Side-chain changes in a minibinder against a LysM domain-containing protein

The starting design is a helical minibinder of 68 residues that lays its first and third helices against a LysM domain-containing protein from Mycobacteriales. All structures and outcomes described here are computed predictions, and none has been checked by experiment.

The target, possibly one domain of the full protein: MPPTEYQVVSGDTLWGLAERFYGDGSLSAVISAINHLADPDQIDVGQELLIPYVTFRHQVRVEDGKESLAQQFYGDPSLLEIIPIANHAAQRDLVVGEWLLIPDLANAHGHQVVSGETWEVLAERWYGEFGLWPIIAIANHMENQDPPVGQAIIHPRLNWRHTVVAGDTLWQLAANYYGDPGDEERTKTMVEMVAAANHIQDPDQLQVGQVLFFPSFD

The starting binder: MSDPAVARRALERIRRLLREGRKEELRRMIEEFRREYERTTDPVARRRLNMLIDVAFFAIRVLERREQ

A model of the two together, with the target as the first chain:
């Protein structure tokens, strides 16, 4: 379970924490942005850090396959389609060296299904992409049915994402996603965090079709 | 496919074809999506078409498991 509050211990670095919690040490800037760290190399034992949820990254190794990754991350090779669907790799082999997003089933919440919810509505709400709905159905072993009104289902964790369209700015997207648009200092912090999560050096230079992932605090 | 409502209706059709077991119609949808992908340069439309192709293949795999 990735903690939202973490106490620094001897030997910690932001790179090491990003590697541990996100699978990619280069995402350390997410942690430094949200914690307002002027010097990211200076964290002290006992310091409390907020660690937002960022979808775990895994770099494909030569021995990896779709089934073995499902075994590794989920303990269940029958879930082999989840990772490929999350990465638009369902119809191709994994490529050694590519980075994969790993949906988190271990820290998933329960969700009580209400009338009117389809798998697509849930995927749009939870992930910003209604085509990701098979992830939910597979994780719940419900590929052959609609969401069961009145029953609890697993909500697989995967960061919300947005495909950039003309006119988008990172500021407006962050203000809308994180709320409180009148708090400019908070929005500035969220922009810095989102830029770090997406490897954006110039927040004013979004490209149409670019996909942005939004770290969360749940 | 630049209009998100069009993509949503295509997904709803894929789900209906899955429920009804109409595997050959799913295959035809994939071929139509592939042809549209080759014709368009809009990156948003191309992303949505790839997503639809993935979901339609998933639906076909579900139907093939039912036949075993």
């Amino acid at each position: 379970m990735p903690p939202t509050e973490y106490q620094v211990v001897s030997g910690d670095t932001l790179w090491g924490l990003a590697e541990r919690f996100y699978g990619d040490g280069s995402l350390s800037a997410v942690i430094s942005a949200i914690n307002h760290l002027a010097d990211p190399d200076q964290i002290d034992v006992g310091q409390e850090l907020l660690i937002p949820y960022v979808t775990f990254r895994h770099q494909v190794r030569v021995e990896d396959g779709k089934e073995s990754l499902a075994q590794q991350f989920y303990g269940d090779p029958s879930l082999l389609e989840i990772i490929p669907i999350a990465n638009h790799a369902a119809q191709r082999d994994l490529v050694v060296g590519e980075w994969l997003l790993i949906p988190d089933l271990a820290n998933a919440h329960g969700h009580q299904v209400v009338s009117g919810e389809t798998w697509e509505v849930l995927a749009e709400r939870w992930y910003g992409e209604f085509g990701l709905w098979p992830i939910i159905a597979i994780a719940n072993h419900m590929e052959n049915q609609d969401p069961p009104v009145g029953q609890a289902i697993i909500h697989p964790r995967l960061n919300w994402r947005h495909t950039v369209v003309a006119g988008d700015t990172l500021w407006q997207l962050a203000a809308n996603y994180y709320g409180d648009p009148g708090d400019e200092e908070r929005t500035k912090t969220m922009v810095e965090m989102v830029a770090a999560a997406n490897h954006i050096q110039d927040p004013d230079q979004l490209q149409v079709g670019q996909v942005l992932f939004f770290p969360s605090f749940d | 496919m630049s209009d998100p409502a069009v993509a949503r209706r295509a997904l709803e059709r894929i789900r209906r074809l899955l429920r009804e077991g109409r595997k050959e119609e799913l295959r035809r949808m994939i071929e139509e999506f592939r042809r549209e992908y080759e014709r368009t340069t809009d990156p948003v439309a191309r992303r949505r078409l790839n997503m639809l192709i993935d979901v339609a293949f998933f639906a076909i795999r579900v139907l093939e498991r039912r036949e075993q």

From helix 1, Ala7, Leu11 and Arg15 cover a target patch formed by Glu120, Phe130 and Trp133. Helix 3 makes the longer contact. Its Pro43 and Arg47 sit by the target's strands, Met51 and Val55 lie over target Gly131, and Phe58 rests among target Glu81, Trp133, Pro134, Ile138 and Glu143. Arginines near the binder's C-terminus reach target Glu81 and Asn144. This design is the initial reference, and each step mutates the best design so far.

The first step is R15I, which, taken on its own, appears to favor binding in the model. Arg15 forms salt bridges with target Glu120 and Asp146 and leans on Trp133, while isoleucine keeps only the tryptophan contact. Elsewhere, binder Arg8 and Arg65 gain salt bridges to target Glu124 and Glu143, respectively, and Ala7 eases off target Phe130. A compact hydrophobic group may suit the indole better than a flexible, charged one. The R15I design becomes the reference.

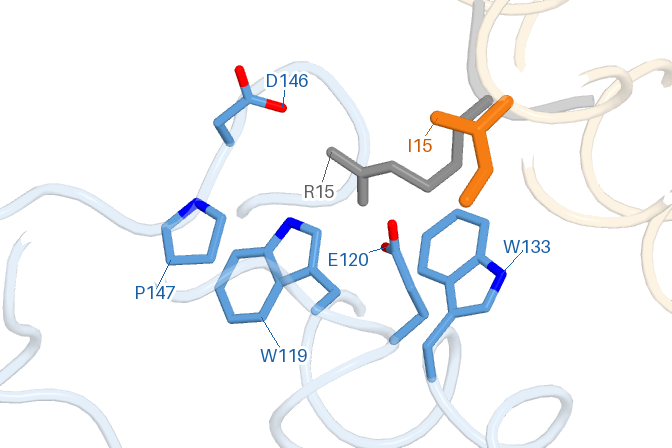
R15I beside target Glu120, Trp133 and Asp146, with the old side chain in gray, the new one in orange and target residues in blue. Throughout, dashed lines are the polar contacts of just the one model drawn; the discussion ignores those that don't recur across predictions.

It would seem that A7L leaves predicted affinity for the target much lower. Alanine only grazes target Phe130, and leucine packs against it. However, binder Met51 loses that same ring, and Val62 and Arg65 lose target Glu143. The extra bulk probably gains its contact at the expense of how helix 3 sits, and Ala7 stays.

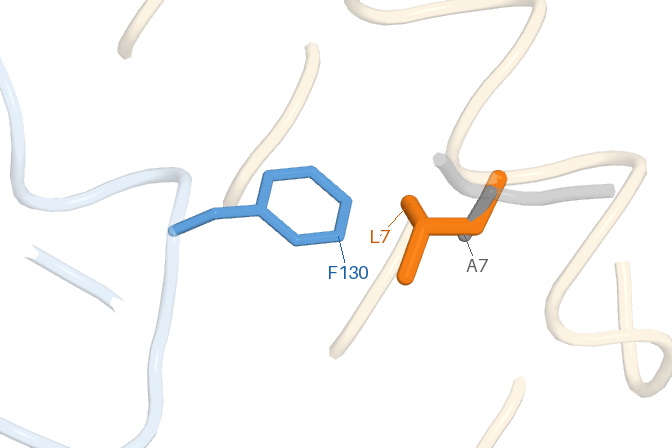
A7L next to target Phe130.

Under L11Y and R65Y together, modelled binding is far worse. In the reference, Leu11 nestles among target Glu120, Phe130 and Trp133, and Arg65 pairs with target Glu81 and Glu143. The mutant cannot be placed reliably on the target, so there are no new contacts to read. Crowding at position 11 and loss of charge at 65 are both plausible causes, but this step cannot separate them. Neither mutation is kept.

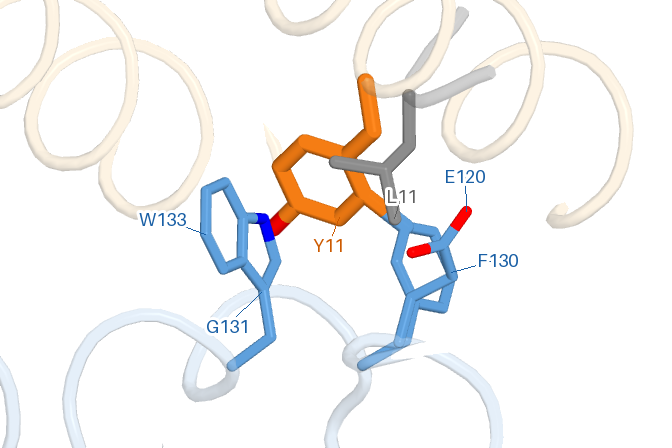
L11Y among target Glu120, Phe130, Gly131 and Trp133.

Taken as a pair, L18A and F57L appear to disfavor binding strongly in the prediction. Leu18 brushes target Trp133, whereas alanine makes no lasting contact, and leucine at 57 still meets target Gln91 as phenylalanine does. Although binder Leu52 picks up target Phe130, Arg8 loses target Glu124 and Phe130, and Leu11 loses Trp133. This suggests a loosening of helix 1, though either mutation could be responsible. The reference stands.

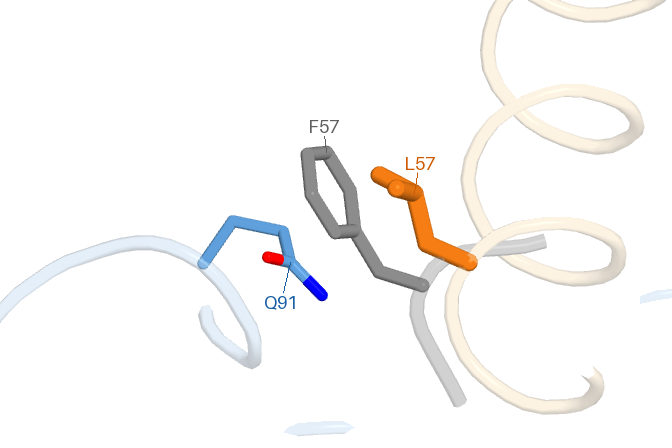
F57L alongside target Gln91.

Combining L11V with I15F seems to leave computed affinity much lower. The shorter valine keeps target Phe130 but no longer reaches Glu120 or Trp133. Phenylalanine at 15 retains target Trp133 and adds Trp119, while binder Val62 comes away from target Glu143. The new aromatic contact may fail to repay what position 11 gives up, or the ring may itself fit poorly. Both mutations are dropped.

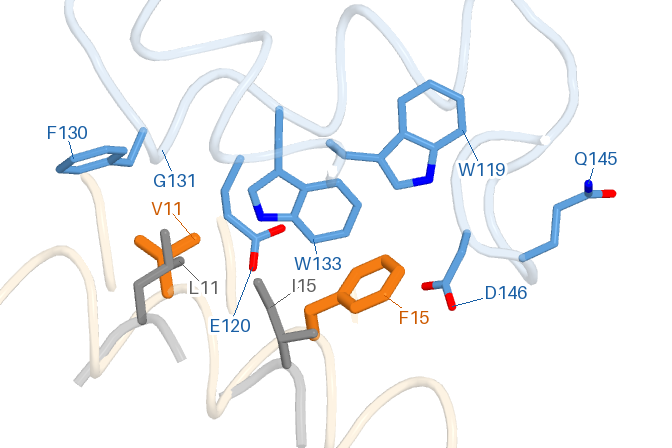
L11V and I15F with target Trp119, Glu120, Phe130 and Trp133.

Under L18M and F58Y, predicted binding to the target is better. Methionine settles against target Trp133, which leucine only skims. Tyrosine keeps the phenylalanine's packing with target Glu81, Trp133, Pro134 and Ile138, extends it to Ile85 and Glu143, and hydrogen-bonds to Glu143. Binder Asp54 also gains contact with target His88 and hydrogen bonds to the backbone of Ala89 and Ala90, although Arg47 loses its hydrogen bond to His88 and Val62 eases off Glu143.

A hydroxyl-bearing ring plausibly suits a hydrophobic site with an acidic rim, and flexible methionine can adapt to an indole, but the credit cannot be divided between them. Both join R15I in the new reference.

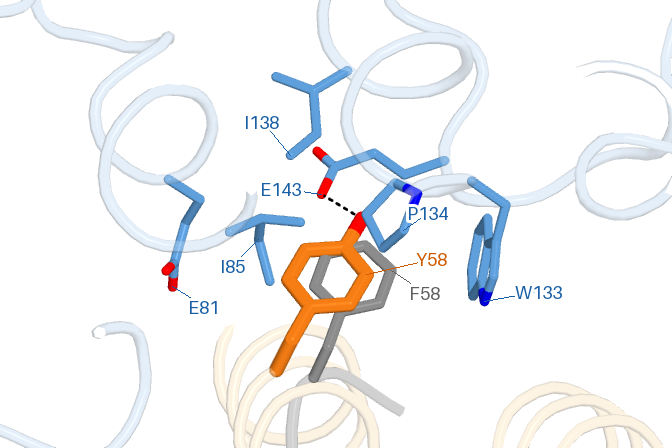
F58Y among target Glu81, Ile85, Trp133, Pro134, Ile138 and Glu143.

Taken on its own, R66H appears to be binding-neutral in the model. Histidine hydrogen-bonds to target Asn144 just as arginine does, so a full positive charge seems unnecessary at this end of helix 3. With nothing gained, the reference keeps Arg66.

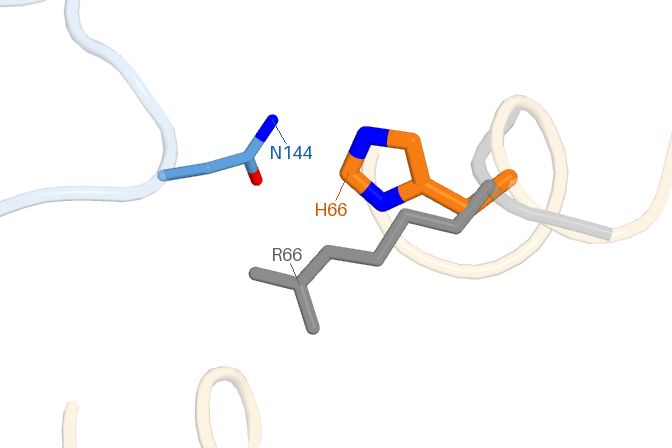
R66H near target Asn144.

It would seem that V62K with R66H leaves predicted affinity about where it was. Val62 hardly reaches target Glu143 and Asn144, whereas lysine lies against the former and hydrogen-bonds to the latter. His66 now has no steady partner, and binder Arg61 loses its packing against target Glu81. This looks like an even trade of polar contacts, and the pair is not carried forward.

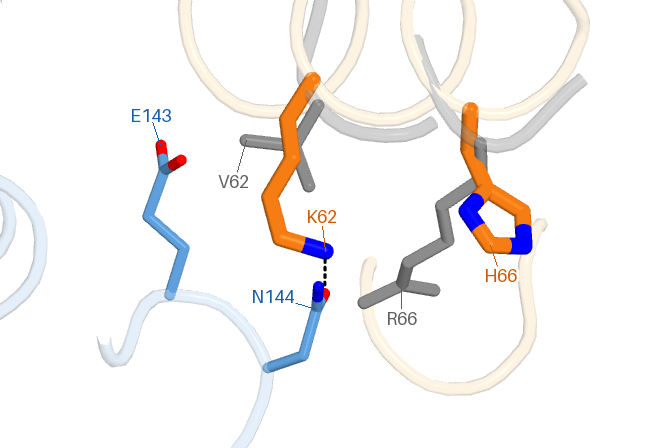
V62K and R66H by target Glu143 and Asn144.

Under R61N, computed binding is essentially unaffected. Arg61 forms a salt bridge with target Glu81 and a hydrogen bond to the backbone of Ala90, and asparagine offers just a hydrogen bond to Glu81. Binder Asn50 gains a hydrogen bond to target Gln91 as Ile53 leaves that residue, and Pro43 slips off target Gly209. Either the new bonds compensate or the salt bridge is worth little, as is common near solvent. Arg61 remains.

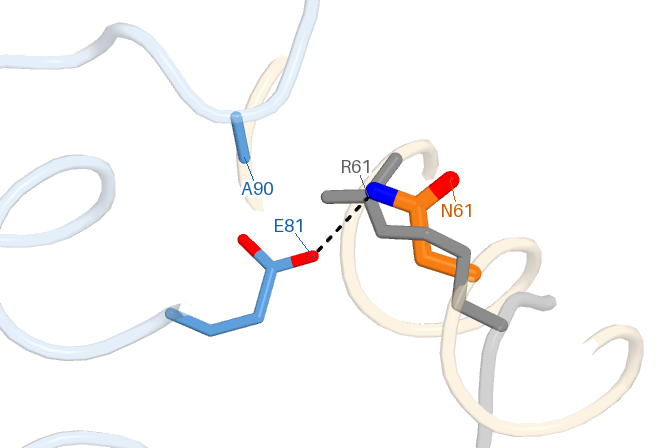
R61N with target Glu81 and Ala90.

By itself, E12S appears neutral for predicted binding. Binder Glu12 lies close to the like charge of target Glu120, and serine removes that pairing without making a stable contact of its own. Any repulsion is presumably weak or screened by water. The reference is unchanged.

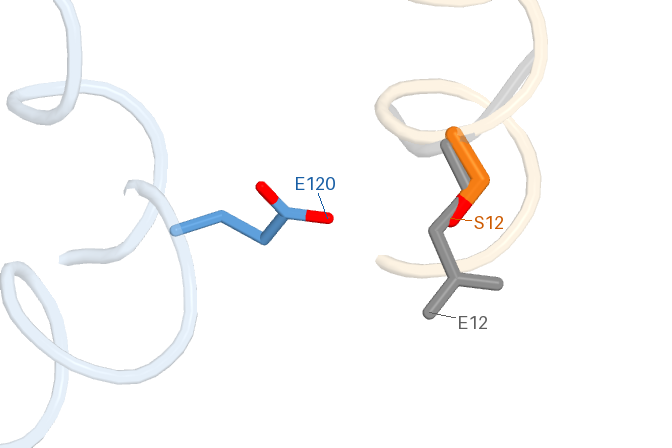
E12S beside target Glu120.

R19M would seem to leave modelled affinity much as it was. Arginine's salt bridge with target Asp146 gives way to methionine resting on target Asn144. The two interactions may be of similar modest value, and the mutation is not adopted.

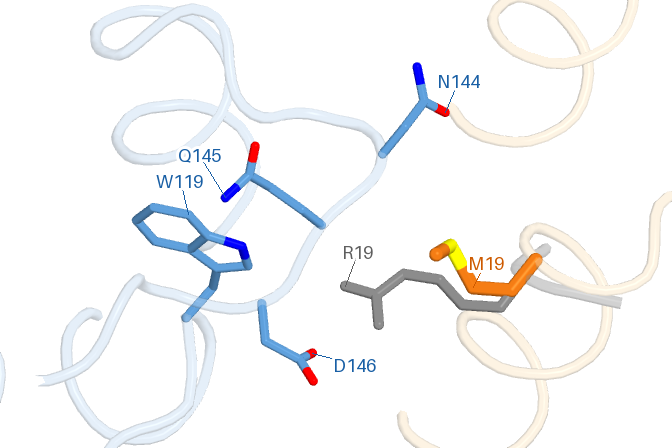
R19M near target Trp119, Asn144, Gln145 and Asp146.

Under L11Y alone, predicted binding is far worse. Tyrosine touches target Glu120, Phe130 and Trp133 as leucine does, and even adds a hydrogen bond to Trp133. The losses show up on helix 3. Although binder Phe57 gains target Ala90, Asp54 loses its bonds to the backbone of target Ala89 and Gln91, and Arg61 no longer packs against target Glu81. The larger ring probably shifts the whole binder, which could also account for the earlier result with R65Y. Leu11 is retained.

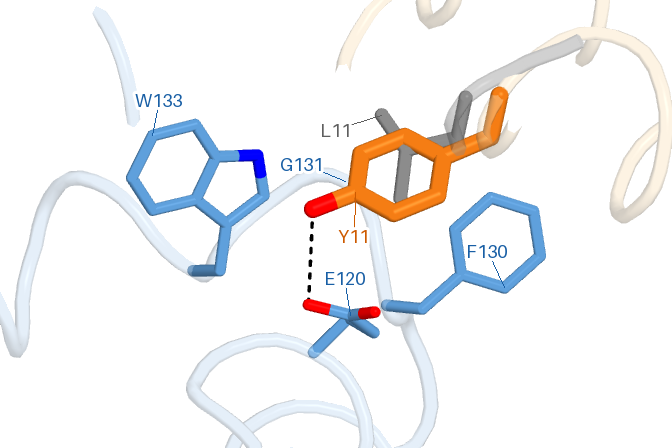
L11Y with target Glu120, Phe130, Gly131 and Trp133.

Taken together, R19D and I53L appear to disfavor binding in the model. Position 19 loses its salt bridge to target Asp146, position 53 loses target Gln91, and neither new side chain finds a lasting partner. Binder Arg47 and Asp54 gain hydrogen bonds to target His88, but Asp54 lets go of the backbone from Ala89 to Gln91. Since R19M gives up the same salt bridge harmlessly, likelier causes are an acid placed near Asp146 or the disturbed loop contacts. The pair is set aside.

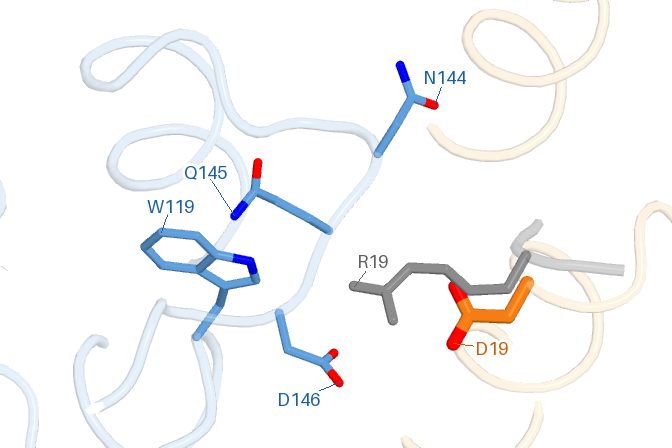
R19D near target Trp119, Asn144, Gln145 and Asp146.

It would seem that Y58N leaves expected affinity far lower. Tyr58 spans the target site from Glu81 and Ile85 to Trp133 and Glu143, and with asparagine there the binder has no dependable placement. A small polar group presumably cannot replace the ring's packing, so the reference keeps its tyrosine.

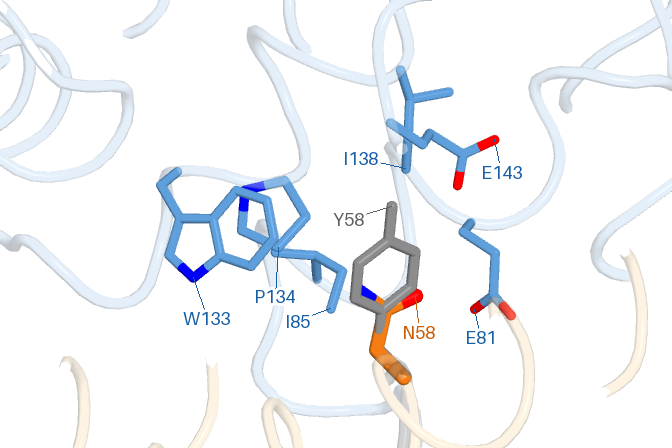
Y58N laid onto the reference's pose, among target Glu81, Ile85, Trp133, Pro134, Ile138 and Glu143.

Under I30Q and Y58L, computed binding is far worse. Leucine holds target Glu81, Ile85 and Pro134 and adds Ala90, but loses Trp133, Ile138 and Glu143. On binder helix 2, where Ile30 has no steady target contact, Gln30 and Arg34 now hydrogen-bond to target Gln91, while Asp54 loses its bonds to that loop's backbone. Loss of the ring is the natural suspect given Y58N, though I30Q may contribute. Neither is kept.

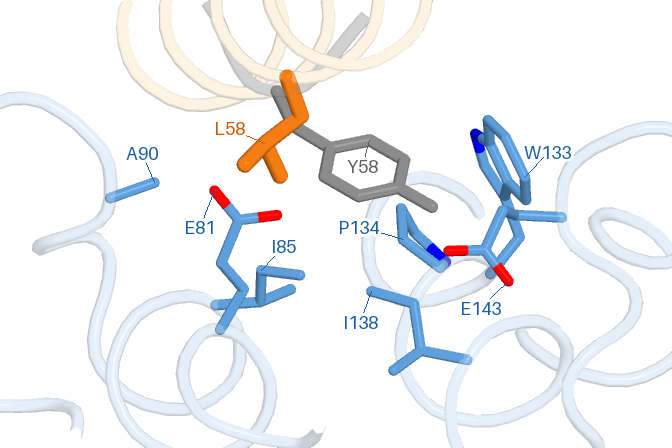
Y58L among target Glu81, Ile85, Ala90, Trp133, Pro134, Ile138 and Glu143.

The best design overall carries R15I, L18M and F58Y, and is predicted to bind far better than the start, with a confidently modelled interface.

Its sequence: MSDPAVARRALERIIRLMREGRKEELRRMIEEFRREYERTTDPVARRRLNMLIDVAFYAIRVLERREQ

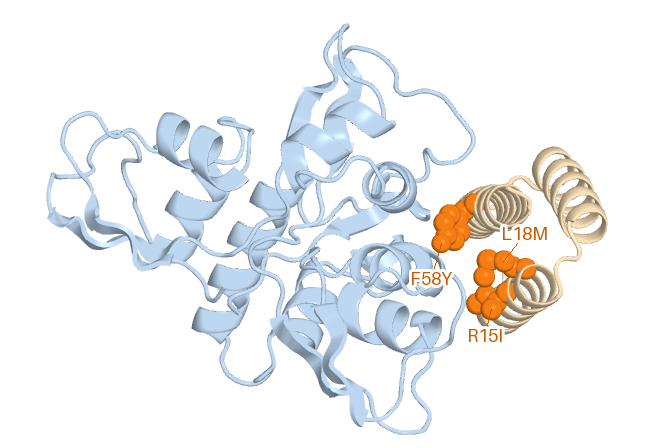
The whole final complex, with the target in pale blue, the binder in pale orange and the side chains changed by R15I, L18M and F58Y as orange spheres.

For this target, the predictions favor closely fitted hydrophobic cover over its Phe130 and Trp133. On the binder, that means a small residue at 7, leucine at 11 and isoleucine at 15, with Met18, Met51 and Val55 completing the patch in the best design. They also favor an aromatic ring at 58, where tyrosine can reach target Glu143. Binder Asp54 is never mutated, but its hydrogen bonds to the target backbone from Ala89 to Gln91 erode in several poorer variants and look worth preserving.

Binder positions 12, 19, 61, 62 and 66 accept some substitutions with little predicted effect, although an acid at 19 is suspect. The predictions argue against extra bulk at 7 or 11, against losing the ring at 58 and, less certainly, against trimming 11 or 18. A new local contact seems to be worth little here if it unseats the rest of the interface.